# A nanobody at the loops of a thioesterase domain

The starting design is a nanobody (VHH) that sits against two loops of its target, a thioesterase domain-containing protein from Alphaproteobacteria. All structures and binding effects here are model predictions, and experiments might show something different.

Target sequence: MSAPRTAIGQAMELPPYAEWLGCSIDWVDDTPQLVMPFGEHVMGWPGLLQGGAIAGLLEVAGIAALTHRLAGEGTARIKPVTITTNYLRTGRDRHPTRAVGVILRLGQRTANVEAVAWQEDRDQPIATARLNYRILRG

Starting design: QVQLQESGGGLVQPGGSLRLSCIASGRTFTLNVMGWFRQVPGKERTFVSGIVWDDDYTYYVNSVKGRFTISRDRAKNTVYLQMNSLKPEDTAVYYCAADDSDTGIDYWGQGTQVTVSS

Numbering runs sequentially along each chain, without an antibody scheme. One target loop presents W45, P46 and L48, and the binder surrounds it with V33 from CDR1, framework residues F37 and F47, Y59 from CDR2, and A97, D99 and I105 from CDR3. At the other loop, binder V52 rests on target T90 and binder D55 forms a salt bridge with target R92.

Each round changes the working design, meaning the best binder so far.

## Across the binding face

Problem 1. What follows from changing M to N at position 34, G to Q at position 35, Y to H at position 59 and G to M at position 104?

Solution. A large predicted loss, so the starting design stays. Binder Y59 had hydrogen-bonded to the backbone of target P46, while the other three residues only grazed target W45. The variant cannot be placed reliably, which leaves the cause open.

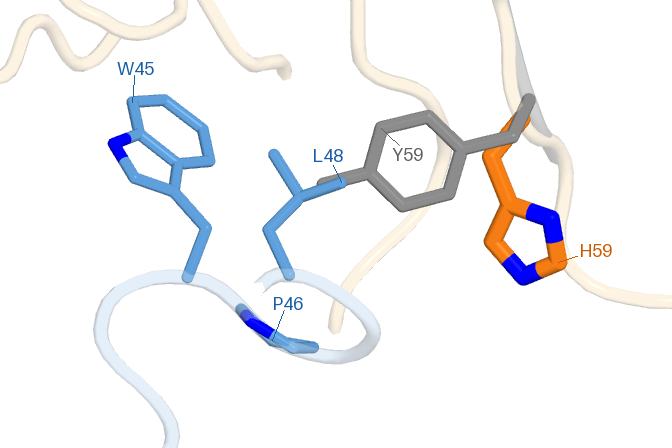
Y to H at position 59, overlaid on the earlier pose near target W45, P46 and L48, with the old side chain gray, the new one orange and the target blue. The close-ups each come from a single predicted structure, whose polar contacts are dashed; a bond that most other predictions lack is treated as absent in the text.

Problem 2. How does the binder fare with G to Y at position 35, V to I at position 52, D to Y at position 99 and S to Q at position 101?

Solution. It makes a predicted gain, and all four changes carry forward. In a shifted pose, binder Y35 lies against target W45 and P46 and hydrogen-bonds to the latter's backbone. Binder I52 reaches target R92 as well as T90, and Y99 trades a hydrogen bond to target W45 for added contact with L48. Position 101, previously without a lasting contact, now bonds to the backbone of target L49. No single change can take the credit.

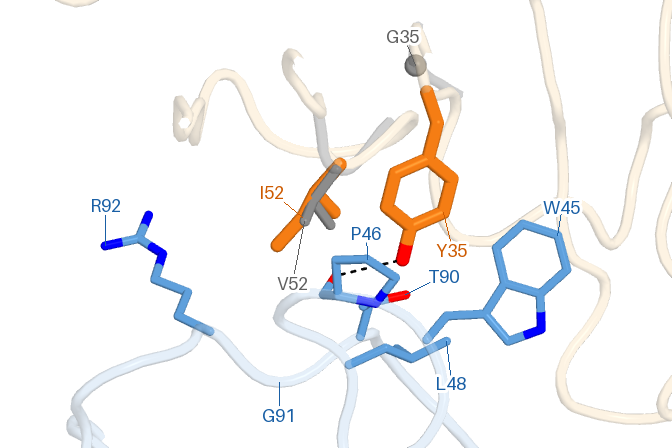
V to I at position 52 and G to Y at position 35, with the old binder overlaid on the new pose near target W45, P46, T90 and R92.

Problem 3. What comes of W to L at position 53 with D to A at position 102?

Solution. The pair brings a predicted gain and joins the working design. Position 53 has no steady target contact in either form. In CDR3, A102 settles against target Y87, which the aspartate only brushed, and binder D54 and Y57 gain hydrogen bonds to target T90 and R94, respectively. A methyl group may suit the aromatic ring better than a charge does, though neither change is tested alone.

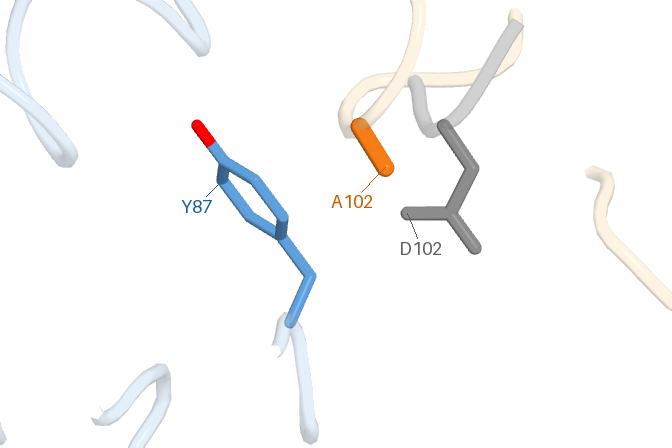
D to A at position 102, beside target Y87.

## Around target W45

Problem 4. What is the effect of Y to G at position 99, in CDR3?

Solution. Predicted binding is essentially unchanged, and Y99 stays. The ring had covered target W45 and L48, whereas glycine hardly reaches W45. That packing appears dispensable in this design.

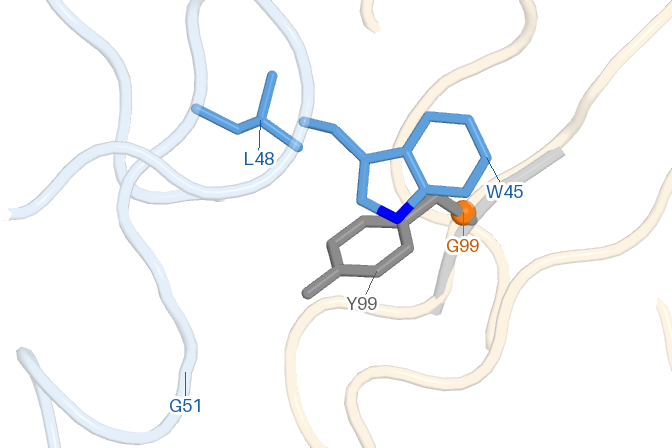
Y to G at position 99, near target W45, L48 and G51.

Problem 5. And Y to F at position 35, in CDR1?

Solution. This is a predicted loss, so the working design keeps Y35. Phenylalanine still touches target W45 and P46 but lacks the hydroxyl that bonded to the P46 backbone. That hydrogen bond probably accounts for the difference.

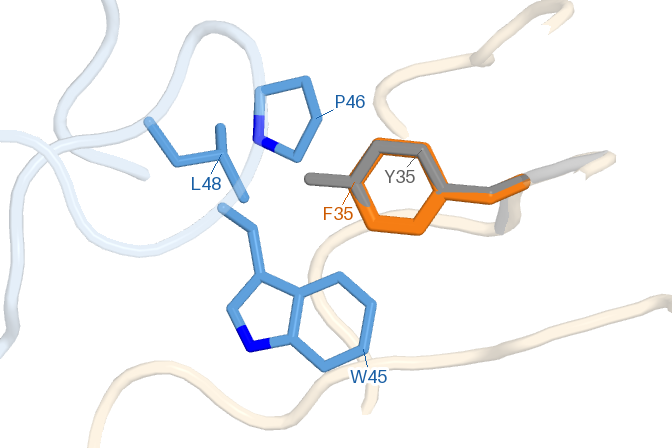
Y to F at position 35, near target W45, P46 and L48.

## Target L49 and the T90 loop

Problem 6. What happens with Q to F at position 101, in CDR3?

Solution. A large predicted loss rules the change out. Binder Q101 had linked both target loops through hydrogen bonds to the backbones of L49 and G91, while leaning on target I54. A phenyl ring cannot make those bonds, a plausible cause, although the variant has no dependable pose to inspect.

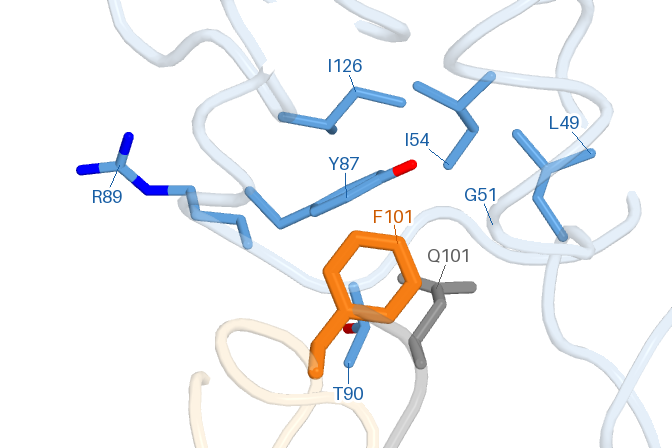
Q to F at position 101, among target L49, G51, I54 and Y87.

Problem 7. Does D to E at position 54, in CDR2, alter the prediction?

Solution. It stays about level, and D54 remains. Both acids hydrogen-bond to the side chain and backbone of target T90 and pair with target R92, so the site seems to accommodate the extra length.

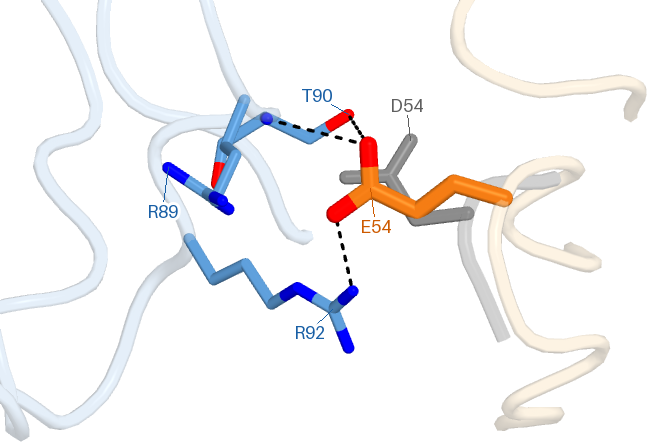
D to E at position 54, beside target R89, T90 and R92.

## Both loops and target Y87

Problem 8. What results from Y to V at position 35, D to S at position 54, Y to W at position 57 and Q to Y at position 101?

Solution. The predicted loss is large, and nothing is kept. All four original side chains made hydrogen bonds, reaching target P46, T90, R94, L49 and G91 between them. With no trustworthy placement for the variant, the damage cannot be apportioned.

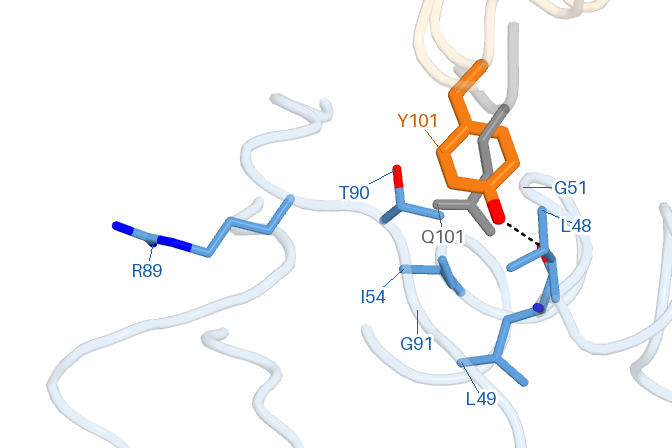
Q to Y at position 101, near target L49, I54 and G91.

Problem 9. How about Y to L at position 35 with A to E at position 102?

Solution. Together they give a predicted loss and are dropped. Binder L35 touches target W45 but gives up both the packing and the hydrogen bond at P46. Binder E102 still meets target Y87, while binder Y57 lets go of target R94. The missing bond echoes round 5, but the added charge may contribute too.

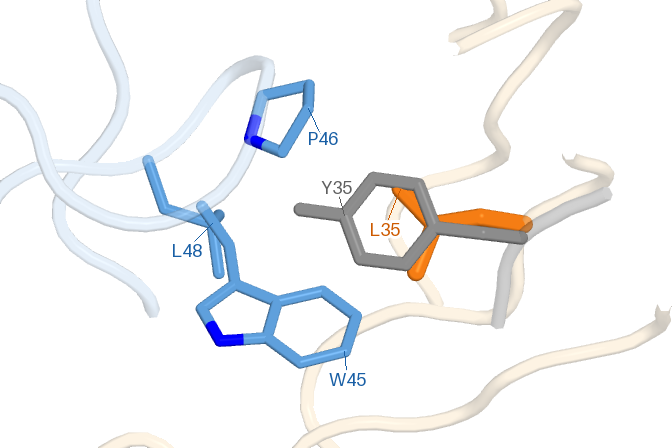
Y to L at position 35, near target W45, P46 and L48.

Problem 10. Where do D to E at position 54 and Q to L at position 101 lead?

Solution. To a large predicted loss, leaving the working design as it is. Binder L101 lies against target Y87 and T90 without glutamine's backbone bonds, and binder E54 leaves target T90 and R92 for R89. Since E54 alone is neutral in round 7, losing glutamine is the likelier cause.

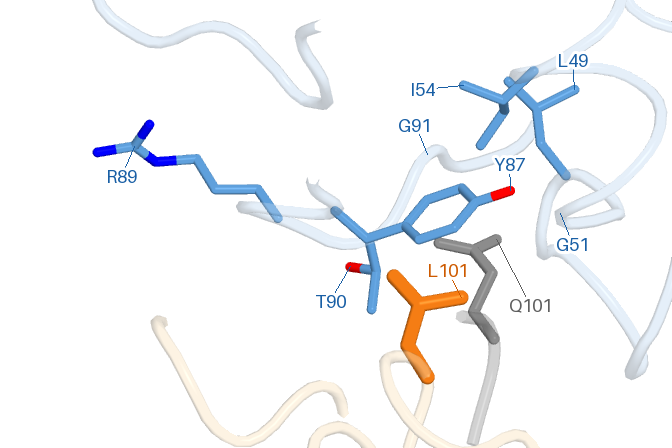
Q to L at position 101, among target L49, Y87, T90 and G91.

Problem 11. What do Y to L at position 35, I to L at position 52, Y to Q at position 99 and D to E at position 106 do together?

Solution. They produce a large predicted loss and are set aside. Binder L35 loses target P46, and binder Q99 loses target L48. Binder L52 keeps the same partners, but nearby D54 gives up a hydrogen bond to target T90. A new bond from binder E106 to target W45 apparently cannot compensate.

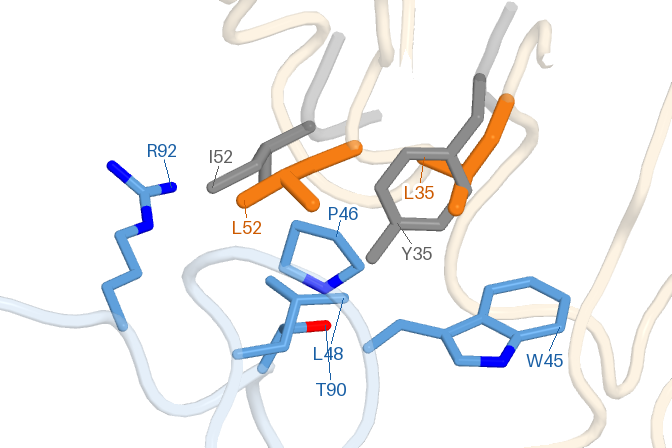
I to L at position 52 and Y to L at position 35, near target W45, P46, T90 and R92.

## The target stretch from W45 to L49

Problem 12. How does the design respond to Y to E at position 99?

Solution. With a large predicted loss, so Y99 stays. The variant finds no reliable pose. Because glycine is tolerated here, losing the ring's contact with target W45 and L48 is an unlikely explanation, and a charge beside those nonpolar groups may be the trouble. The starting design does accommodate aspartate here, but in a different pose.

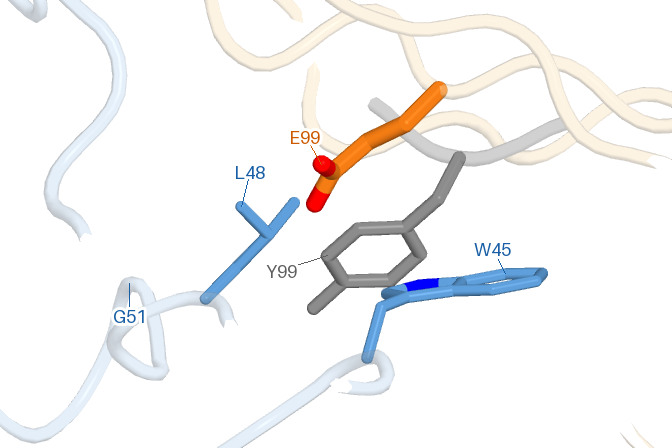
Y to E at position 99, near target W45, L48 and G51.

Problem 13. What is predicted for Y to G at position 35, Y to L at position 99, Q to S at position 101 and A to L at position 102?

Solution. A large predicted loss, and none carries forward. The replaced residues had touched both target loops and Y87, and the variant's placement is uncertain. Serine may be too short to span target L49 and G91, but its effect is not isolated.

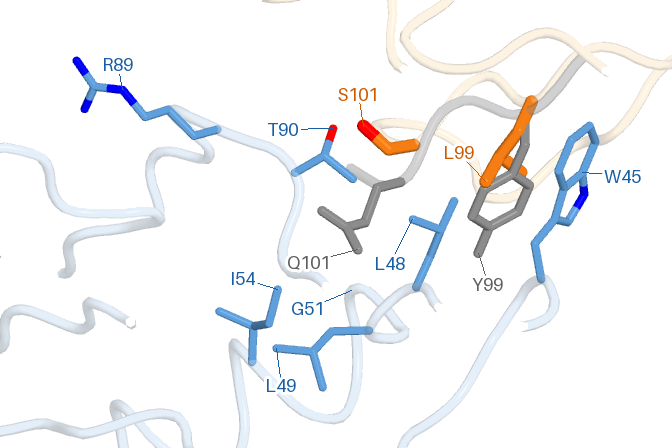
Q to S at position 101 and Y to L at position 99, near target W45, L48, L49 and I54.

Problem 14. What about Y to H at position 35, Y to K at position 57, Y to R at position 59 and Q to N at position 101?

Solution. The set is discarded after a large predicted loss. The tyrosines had hydrogen-bonded to target P46 and R94. New positive charges near the target's arginines could be unfavorable, though there is no credible pose in which to check this.

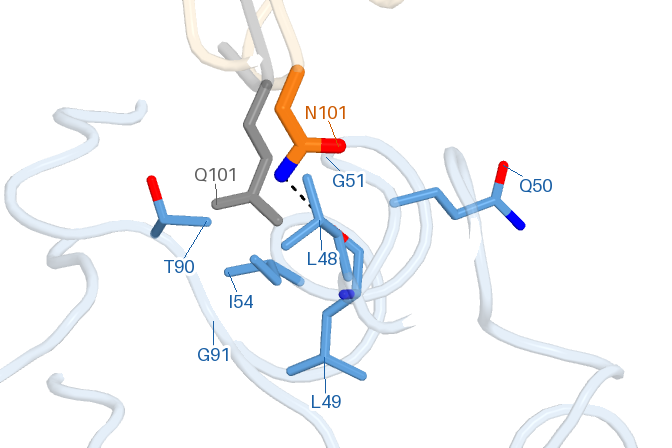
Q to N at position 101, near target L49, G51, I54 and G91.

Problem 15. What does Y to S at position 35 do?

Solution. It yields a large predicted gain, and S35 enters the working design. Serine hydrogen-bonds to target W45, where tyrosine had bonded to the P46 backbone. Binder V33 and A97 now touch target W45, and binder Y99 reaches target G44. A small side chain with a hydroxyl probably lets the tryptophan nestle closer while keeping a polar link to the loop, which phenylalanine and leucine cannot supply.

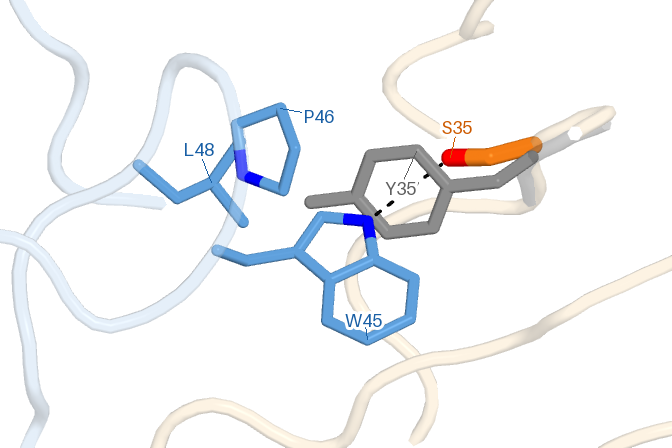
Y to S at position 35, beside target W45, P46 and L48.

## Between target L49 and G91

Problem 16. With S35 in place, what follows from D to E at position 54 and Q to N at position 101?

Solution. The outcome is a large predicted loss, so both are left behind. Binder N101 keeps the bond to target L49 but loses G91, G51 and I54, while binder E54 still holds target T90. Asparagine, one carbon shorter than glutamine, seems unable to bridge the loops. The earlier neutral result for E54 supports that reading.

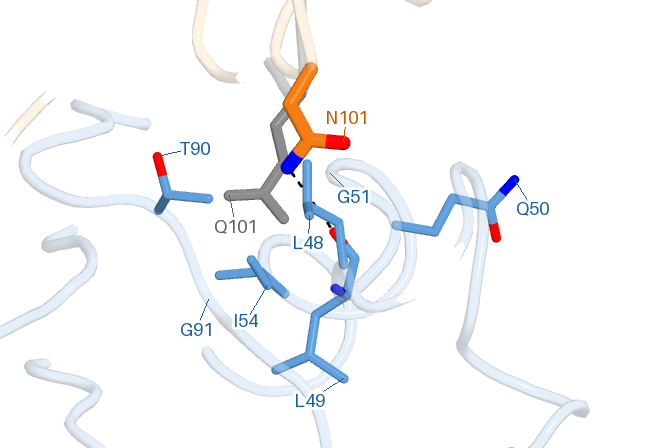
Q to N at position 101, among target L48, L49, G51 and G91.

Problem 17. How do T to G at position 30, D to E at position 54, Y to E at position 99 and Q to I at position 101 fare?

Solution. They bring a large predicted loss, and the working design stands. Binder T30 had no stable contact, and the variant cannot be positioned with confidence. Plausible causes are E99, costly alone in round 12, and the removal of glutamine's bonds to the target backbone.

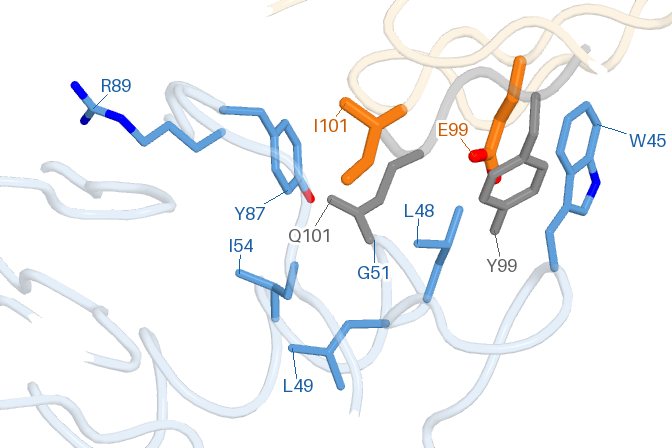
Q to I at position 101 and Y to E at position 99, near target W45, L48, L49 and I54.

## The whole interface

The best design is the one from round 15, a large predicted gain over the start, with a confidently modelled interface. It carries S35, I52, L53, Y99, Q101 and A102.

Final design: QVQLQESGGGLVQPGGSLRLSCIASGRTFTLNVMSWFRQVPGKERTFVSGIILDDDYTYYVNSVKGRFTISRDRAKNTVYLQMNSLKPEDTAVYYCAAYDQATGIDYWGQGTQVTVSS

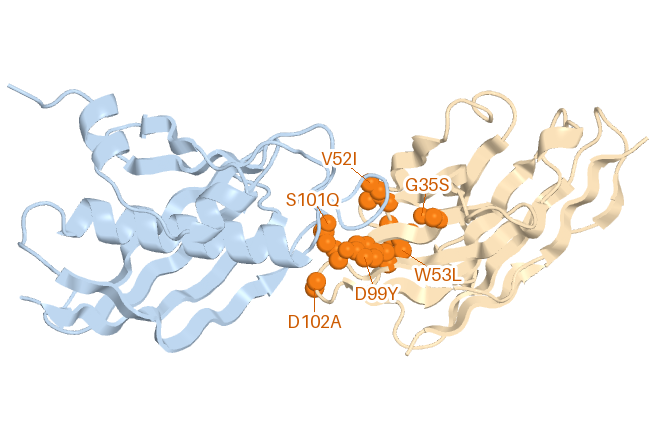
The final complex, with the target pale blue, the binder pale orange and side chains that differ from the start as orange spheres.

The predictions favor a binder that encloses target W45 and ties the two loops together. At binder position 35 they prefer a small hydrogen-bonding serine, with V33, F37, A97, D106 and W108 also lining the tryptophan and F47 and Y59 holding target P46. At position 101 they favor glutamine, whose amide reaches the backbones of target L49 and G91. Every variant that replaces it shows a large predicted loss, though only phenylalanine is tested alone.

Along target T90, R92 and R94, the favored design combines nonpolar I52 with hydrogen bonds from N32, D54 and Y57 and a salt bridge from D55. Either acid appears acceptable at position 54, and a small alanine at 102 rests against target Y87. The predictions argue against purely nonpolar side chains at 35, glutamate at 99, and shorter, aromatic or nonpolar substitutes at 101.